Student: What is the target?

Tutor: An IS110 family transposase from an unclassified Coraliomargarita, possibly just one domain of it. The binder is an antibody Fv.

Student: Here is the target sequence: MNTAKNTHTIGIDLGDKSHETCTLNAEGEIIERTTLLNNQPELIRFSKANRGATLIMEAGCHSPWISRLFNQRGHKVVVANPRKVRAIYQTDNKNDERDALLLARIGRFDRNLLSLSSEH

And the starting Fv, numbered sequentially along each chain: VH: EVQLVESGGALVQPGRSLRLSCAASGFTFSDHSMHWVRQAPGKGLEWVSGINWNGASTGYADSVKGRFTISRDNAKNSLYLQVNSLRAEDTALYYCVKFLLPFIESPNPNDNPDYWGQGTLVTVSS VL: DIVMTQFPLSLPVTPGEPASISCRSSQSLLNDLGVYALDWYLQKPGQSPQLLIYLVSNRASGVPDRFSGSGSGTDFTLKISRVEAEDVGVYYCMQSVRKPTFGQGTRLEIK

Co-folded model of the target and the binder:
């Protein structure tokens, strides 16, 4: 039974052979980290397991076709600008500017009226 | 070219309701969070409400919570604010706002900048 | 909610002279990206607000380099190195760590 993940944000650190992912819930807590092989069947399986989630990746050689694949499957796909991410991190001790966790946090920030939405 | 055009402001008595609208064009409306910010005459800026890209998440300033309802229609590129139980202190110019996206790479260069409409005036007076 | 306090509220300046506007928040504006979510807006007479500086120190497109921003924690500053007549208006700081809130505004006027 498929459960919609409309409030999840998933950072995807794209690689040539594989991708690293990090899933945040609505509160920004890490709930899952996975590794995906860089092929369409694996990406489709990942999409199906995470219906409705917002996906964040950096612009790069694979991002055009991977973002289209996920867009066609109903995901909101956010593509981060590597130069803007890198410039901000010059004031931080972050060692890996392409970390999946970082990308998920960027997606929460730029998309993230979710931090505005508490009824409580 | 980007436009945010507000409408629906009027002079009304306390306790009445209005529906404010904002028509958007020139950027990918359905990709962006949208906001209402108001400014009472001669006063500063106050954020009122916000809604995320698909409408699943909303936020309200404490001063309007329970009385105002934000909504959007992505098929019509339109943002709405239902303002109920209006009070004198709700008198203001109401702006439709899209905030800047500092990290996003978009095919449409108009998707990144900050945009404010001209505002629609709500006057609550007995 | 995060309270934003600006000072001064009124700032008369001789053209060509520098100006400095301070903004203080009731709690840290550091977000989970490790950046401070503090922006500066200018509202010129009769106009809608326009973004000057985002994320403390980044100038928005088309903003002259005489405008600069700095700060951290709860204390932030907007500086204008040489005030020009077109800089007249009300300056607001805004935080976006959570529900956005604005400072009260600083009215900059030419003496």
């Amino acid at each position: 039974m498929n459960t919609a993940k409309n409030t999840h944000t998933i950072g995807i650190d794209l690689g040539d052979k594989s991708h690293e992912t990090c899933t945040l819930n609505a509160e920004g807590e890490i709930i899952e980290r996975t590794t995906l092989l860089n092929n369409q069947p694996e990406l489709i399986r990942f999409s199906k397991a995470n219906r409705g989630a917002t996906l964040i990746m950096e612009a790069g050689c694979h991002s055009p076709w991977i973002s289209r694949l996920f867009n066609q499957r109903g995901h909101k796909v956010v593509v981060a600008n590597p130069r803007k991410v890198r410039a901000i991190y010059q004031t931080d001790n972050k060692n890996d500017e392409r970390d999946a966790l970082l990308l998920a946090r960027i997606g929460r920030f730029d998309r993230n009226l979710l931090s505005l939405s508490s009824e409580h | 070219e980007v436009q945010l055009v507000e409408s629906g402001g009027a002079l009304v008595q306390p306790g009445r309701s209005l529906r404010l609208s904002c028509a958007a064009s020139g950027f990918t409306f359905s990709d962006h969070s949208m906001h209402w910010v108001r400014q009472a005459p001669g006063k500063g800026l106050e954020w009122v409400s916000g809604i995320n890209w698909n409408g699943a998440s909303t936020g309200y300033a404490d001063s309007v919570k329970g009385r105002f309802t934000i909504s959007r229609d992505n098929a019509k590129n339109s943002l709405y604010l239902q303002v109920n139980s209006l009070r004198a202190e709700d008198t203001a110019l109401y702006y439709c706002v899209k905030f800047l996206l500092p990290f996003i790479e978009s095919p449409n260069p108009n998707d990144n900048p900050d945009y404010w409409g001209q505002g629609t005036l709500v006057t609550v007076s007995s | 909610d995060i309270v934003m306090t600006q000072f001064p509220l009124s700032l008369p300046v001789t053209p060509g002279e520098p100006a400095s506007i301070s903004c203080r928040s009731s709690q840290s504006l550091l977000n989970d990206l490790g950046v401070y979510a503090l922006d500066w807006y200018l509202q010129k007479p009769g106009q809608s607000p326009q973004l000057l500086i985002y994320l403390v120190s980044n100038r928005a497109s088309g903003v002259p380099d005489r405008f600069s921003g700095s700060g951290s924690g709860t204390d932030f500053t907007l500086k204008i190195s040489r005030v020009e007549a077109e800089d007249v208006g009300v300056y607001y700081c805004m935080q976006s760590v959570r529900k956005p809130t604005f400072g009260q505004g600083t009215r900059l006027e030419i003496k």

Where does it sit?

Tutor: On a largely helical surface. Heavy-chain CDR-H3 lies against the target's Ile88, Ile106, Phe109 and Asp110 and pairs with the backbone of Val79 and Asn81. The light chain reaches target Arg105 and Arg108, and both chains meet the stretch from Arg111 to Leu116. All structures and changes in binding here are computed, not measured.

Student: What does light-chain V97F do?

Tutor: Predicted binding is unchanged. Neither valine nor phenylalanine at this CDR-L3 position makes lasting contact with the target, so the starting design remains the parent.

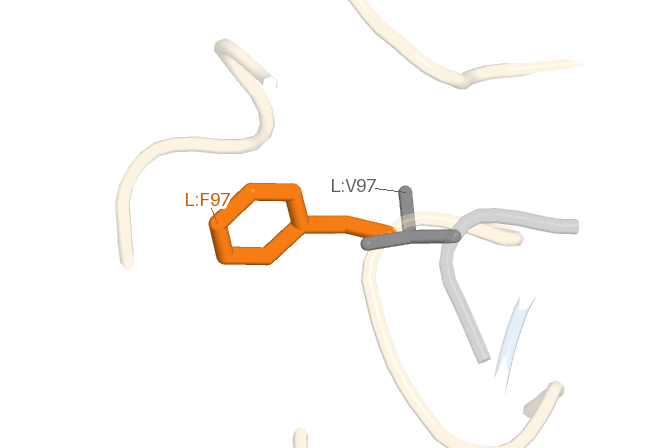
Light-chain V97F, with the old side chain gray and the new one orange; target residues, blue in close-ups, are too distant to appear here. Dashes in these pictures mark polar contacts in a single prediction; the text goes by what most predictions agree on, which may be fewer bonds.

Student: And heavy-chain S57I?

Tutor: It ranks about level with the parent and is not kept. In CDR-H2, serine rests against target Leu114, while isoleucine also reaches Thr7 and Arg111. Heavy-chain Ala56 meets target Asn6, but heavy-chain Asp31 loses its salt bridge to Lys76, which may offset the gains.

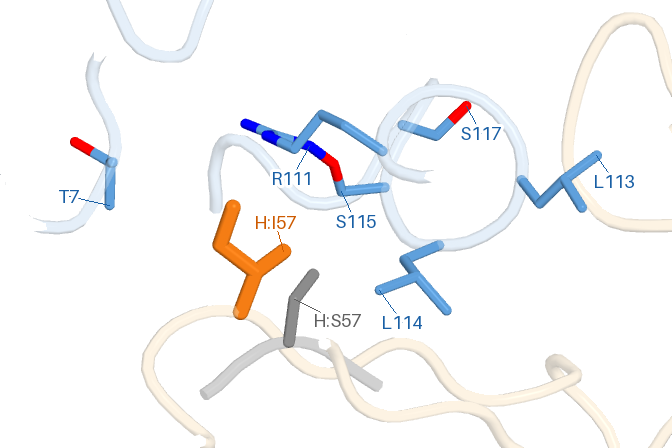
Heavy-chain S57I with target residues including Thr7, Arg111 and Leu114.

Student: How about heavy-chain S33W?

Tutor: That is expected to hurt. The CDR-H1 serine hydrogen-bonds to the backbone of target Arg111. Tryptophan instead presses against Asp110, Leu113 and Leu116, and the Fv shifts. New contacts form, including a salt bridge from light-chain Asp39 to Arg111, but light-chain Asp32 stops resting on Arg105. The ring is probably too bulky for the original fit.

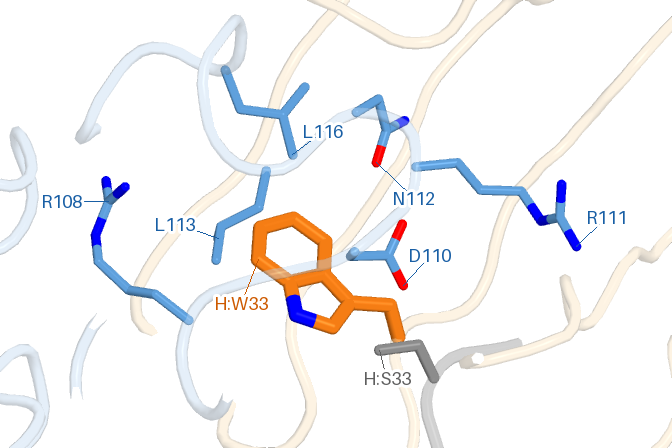
Heavy-chain S33W with target residues including Asp110, Arg111, Leu113 and Leu116.

Student: What happens with light-chain D32E?

Tutor: The predicted effect is neutral, so the parent stays. Both acids in CDR-L1 lie against target Arg105 and form a salt bridge with Arg108; the extra length adds nothing evident.

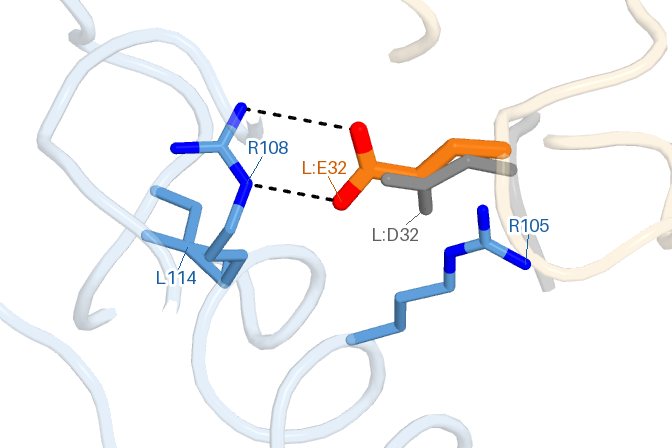
Light-chain D32E with target Arg105, Arg108 and Leu114.

Student: And light-chain K99G?

Tutor: Predicted binding is improved, and this design becomes the parent. The CDR-L3 lysine leans on target Leu116, whereas glycine makes a backbone-to-backbone hydrogen bond with Ser115. Removing the side chain plausibly lets the main chains approach. The gain comes despite losing the heavy-chain Asp31 salt bridge and the contacts of heavy-chain Phe103 and light-chain Leu33 with target Phe109.

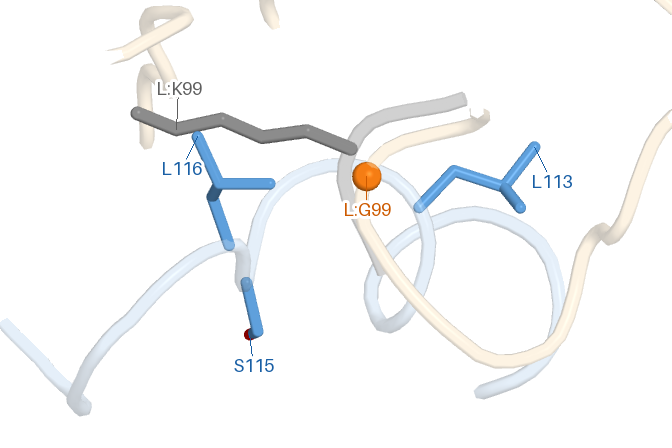
Light-chain K99G with target Leu113, Ser115 and Leu116.

Student: What about heavy-chain S57D with light-chain L55V?

Tutor: Predicted binding is unchanged, and neither is kept. Heavy-chain Ser57 only grazes target Arg111 and Leu114 in this parent, and aspartate adds a salt bridge to Arg111. In CDR-L2, the shorter valine gives up leucine's contact with target Phe109. A gain and a loss may cancel.

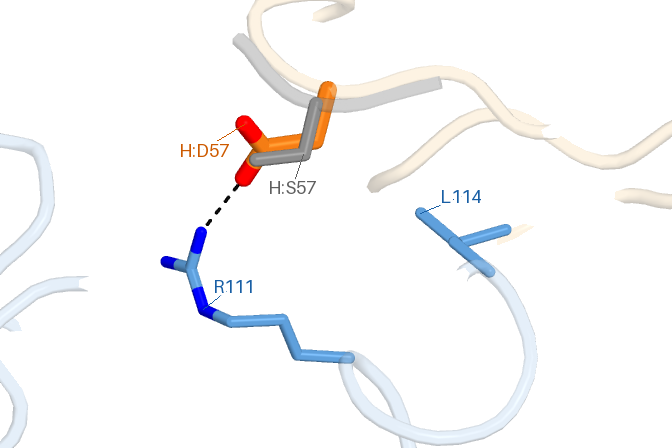
Heavy-chain S57D with target Arg111 and Leu114.

Student: How does heavy-chain L101T with light-chain D32N fare?

Tutor: It ranks far lower. In the parent, heavy-chain Leu101 of CDR-H3 sits against target Asp110, and light-chain Asp32 lies along Arg105 with a backbone hydrogen bond. The new design cannot be placed reliably. Losing a negative charge near arginines could matter, as could threonine's branching, but the pair leaves the cause open.

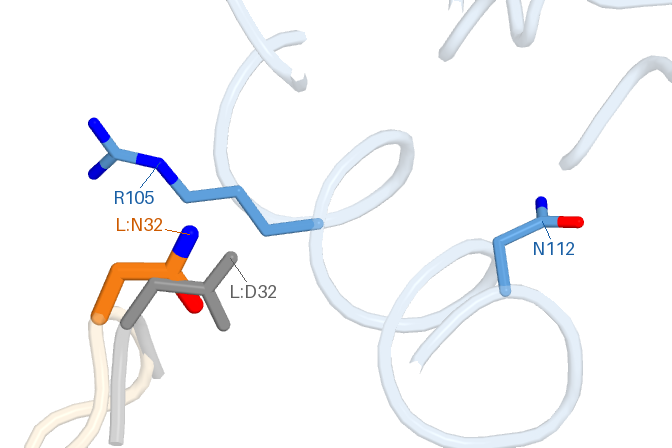
Light-chain D32N with target Arg105 and Asn112.

Student: And light-chain L55M with G99Y?

Tutor: The predicted effect is strongly negative. Methionine loses the contact with target Phe109, and tyrosine trades the Ser115 backbone bond for contact with Leu116. The Fv moves, gaining contacts elsewhere but pulling light-chain Pro100 off target Leu113. Tyrosine is the likelier culprit, since it resembles the earlier lysine and the L55V design tolerates losing the Phe109 contact, but neither substitution is isolated.

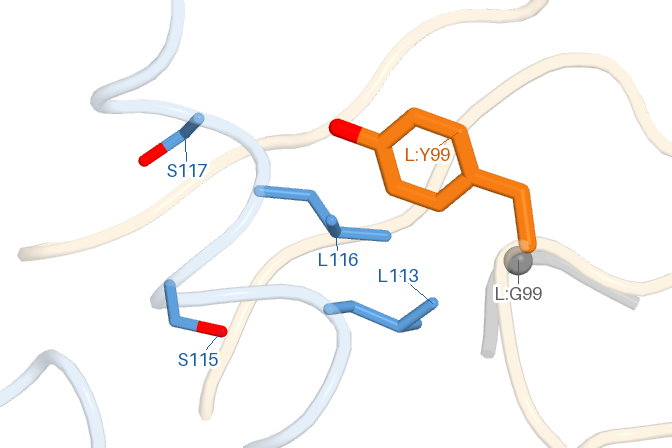
Light-chain G99Y with target Leu113, Ser115, Leu116 and Ser117.

Student: What does heavy-chain G50T do?

Tutor: It is predicted to impair binding. This CDR-H2 glycine just brushes target Leu114, and threonine finds no stable contact. The Fv shifts, and although heavy-chain Trp53 gains a hydrogen bond to target Thr54, the light chain's backbone bonds to Arg105 and Ser115 go. There may be little room for a side chain here.

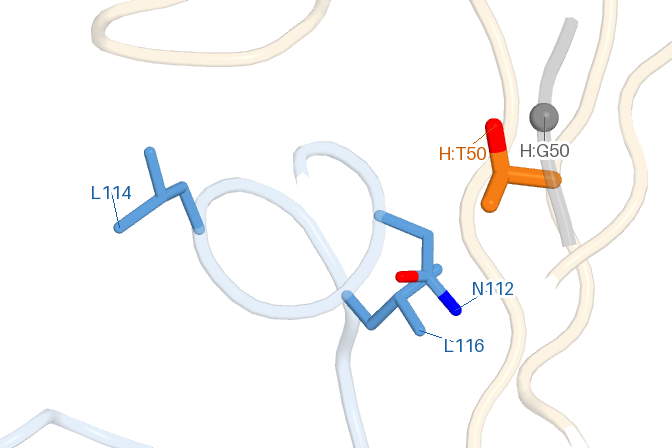
Heavy-chain G50T with target Asn112, Leu114 and Leu116.

Student: And light-chain V35N?

Tutor: Predicted binding is greatly reduced. The CDR-L1 valine makes a hydrophobic contact with target Ile88; with asparagine, no dependable arrangement emerges. A polar amide probably suits that greasy surface poorly, though it could also disturb the loop.

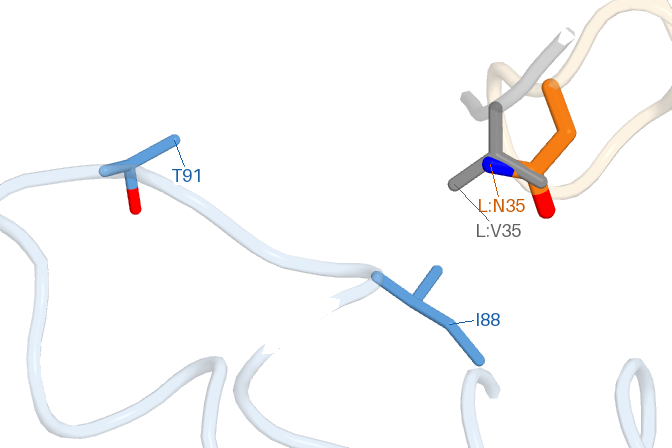
Light-chain V35N with target Ile88 and Thr91.

Student: How about light-chain P100T?

Tutor: It ranks lower. The CDR-L3 proline nestles against target Leu113. Threonine does not, and heavy-chain His35 loses that leucine too. The rigid ring may both supply a nonpolar surface and shape the loop.

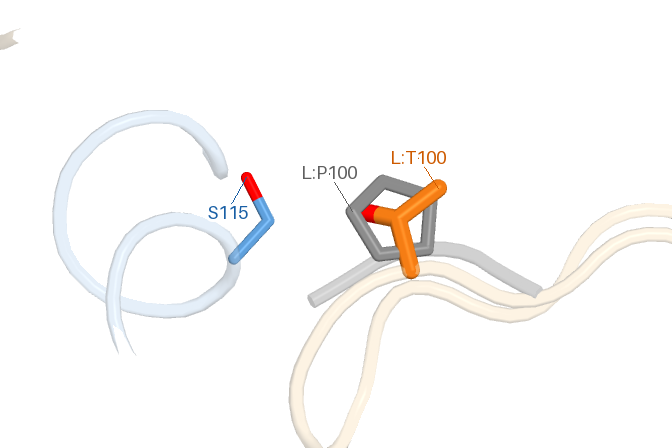
Light-chain P100T near target Ser115, with the old binder overlaid on the new pose.

Student: What about heavy-chain L101N?

Tutor: Predicted binding holds steady, as does the parent. Asparagine keeps leucine's contact with target Asp110, hydrogen-bonds to it and touches Phe109. Neighboring residues add nonpolar contacts, but heavy-chain Ser33 loses its hydrogen bond to Asp110, and heavy-chain Phe103 its backbone bond to Asn81. It looks like an even trade, so leucine itself seems dispensable.

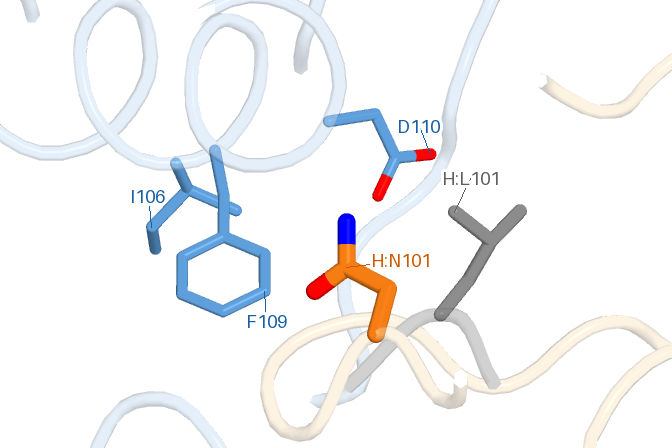
Heavy-chain L101N with target Ile106, Phe109 and Asp110.

Student: And heavy-chain L100K?

Tutor: It ranks about the same and is not adopted. This CDR-H3 leucine has no persistent target contact, and lysine only skims Phe109. Light-chain Asp32 loses its backbone bond to target Arg105, at no clear predicted cost.

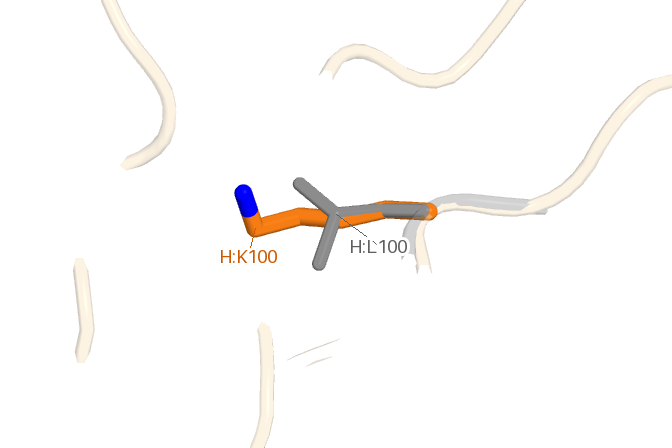
Heavy-chain L100K, with no target residue near enough to be drawn.

Student: What happens with heavy-chain F99M?

Tutor: The substitution is expected to hurt. The CDR-H3 phenylalanine rests on target Leu113, and methionine lets go. As the Fv shifts, heavy-chain His35 also leaves Leu113, and light-chain Leu33 replaces Leu55 against target Phe109. A flexible chain apparently cannot stand in for the flat ring.

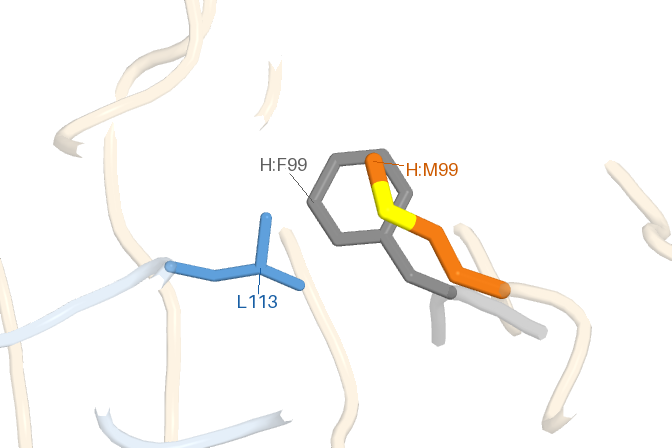
Heavy-chain F99M with target Leu113.

Student: And heavy-chain P102I with light-chain V35E?

Tutor: Predicted binding is sharply reduced. The parent's CDR-H3 proline lies against target Phe109 and its valine against Ile88, but the new design has no trustworthy placement. A charge beside Ile88 plausibly hurts, in line with V35N, so proline's own importance remains uncertain.

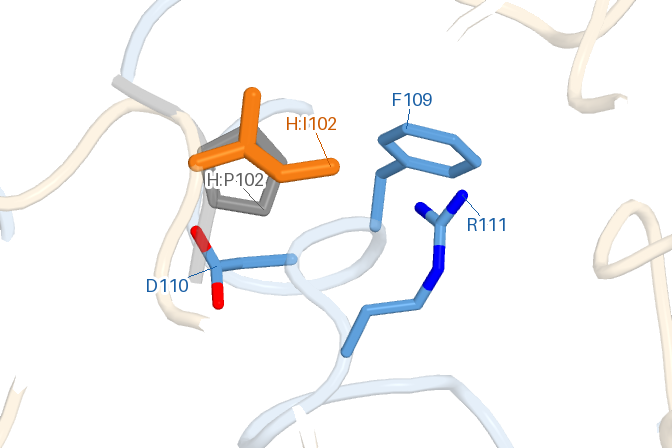
Heavy-chain P102I with target Phe109, Asp110 and Arg111.

Student: What about heavy-chain S57E with T58I?

Tutor: The predicted effect is positive, and both enter the parent. Where serine makes only glancing contact, glutamate lies along target Arg111 and forms a salt bridge. Isoleucine, like threonine, merely grazes Leu114. Heavy-chain Leu101 gains contact with target Phe109, while heavy-chain His35 loses Leu113. Glutamate's reach may help, but the S57D design has that bridge without ranking higher, and T58I may contribute.

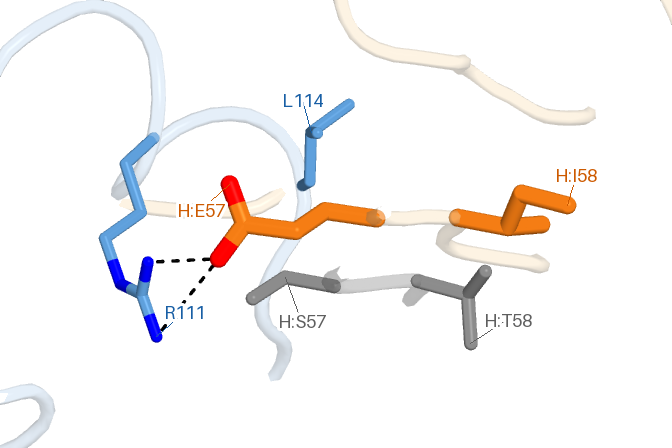
Heavy-chain S57E and T58I with target Arg111 and Leu114.

Student: Which design is best overall?

Tutor: That one, carrying light-chain K99G and heavy-chain S57E and T58I. It ranks far higher than the start, with moderate confidence in the predicted interface.

Its sequence is: VH: EVQLVESGGALVQPGRSLRLSCAASGFTFSDHSMHWVRQAPGKGLEWVSGINWNGAEIGYADSVKGRFTISRDNAKNSLYLQVNSLRAEDTALYYCVKFLLPFIESPNPNDNPDYWGQGTLVTVSS VL: DIVMTQFPLSLPVTPGEPASISCRSSQSLLNDLGVYALDWYLQKPGQSPQLLIYLVSNRASGVPDRFSGSGSGTDFTLKISRVEAEDVGVYYCMQSVRGPTFGQGTRLEIK

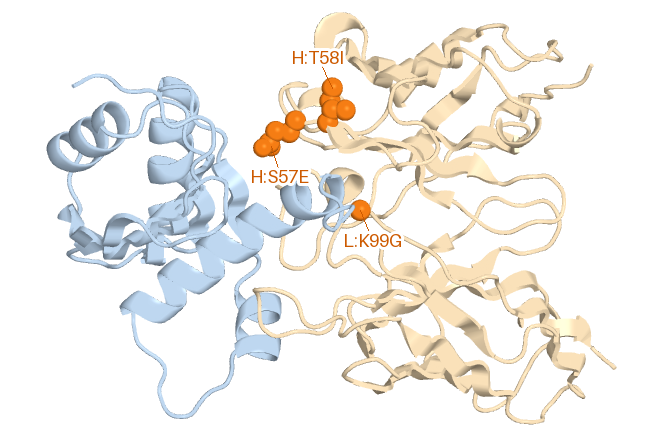
The whole final complex, with the target pale blue, the binder pale orange and side chains that differ from the start as orange spheres.

Student: So what does this target want from a binder?

Tutor: The predictions favor nonpolar contacts framed by backbone hydrogen bonds. Heavy-chain Phe103 covers target Ile88 and Ile106, and it and heavy-chain Glu105 pair with the backbone of Asn81 and Val79, though neither position is varied here. Heavy-chain Leu101 and Pro102 and light-chain Leu55 meet target Phe109, while light-chain Asp32 and Leu33 flank Arg105.

The substitutions point to glycine at light-chain 99 for backbone pairing with target Ser115, rings at heavy-chain 99 and light-chain 100 near Leu113, and a hydrophobic residue at light-chain 35. Glutamate at heavy-chain 57, facing Arg111, is favored together with isoleucine at 58, and either acid suits light-chain 32.

The predictions argue against bulk at heavy-chain 33 and 50 and probably light-chain 99, and against polar side chains at light-chain 35. Extra contacts alone are not enough: every design here that shifts the Fv ranks lower, even as it gains new ones.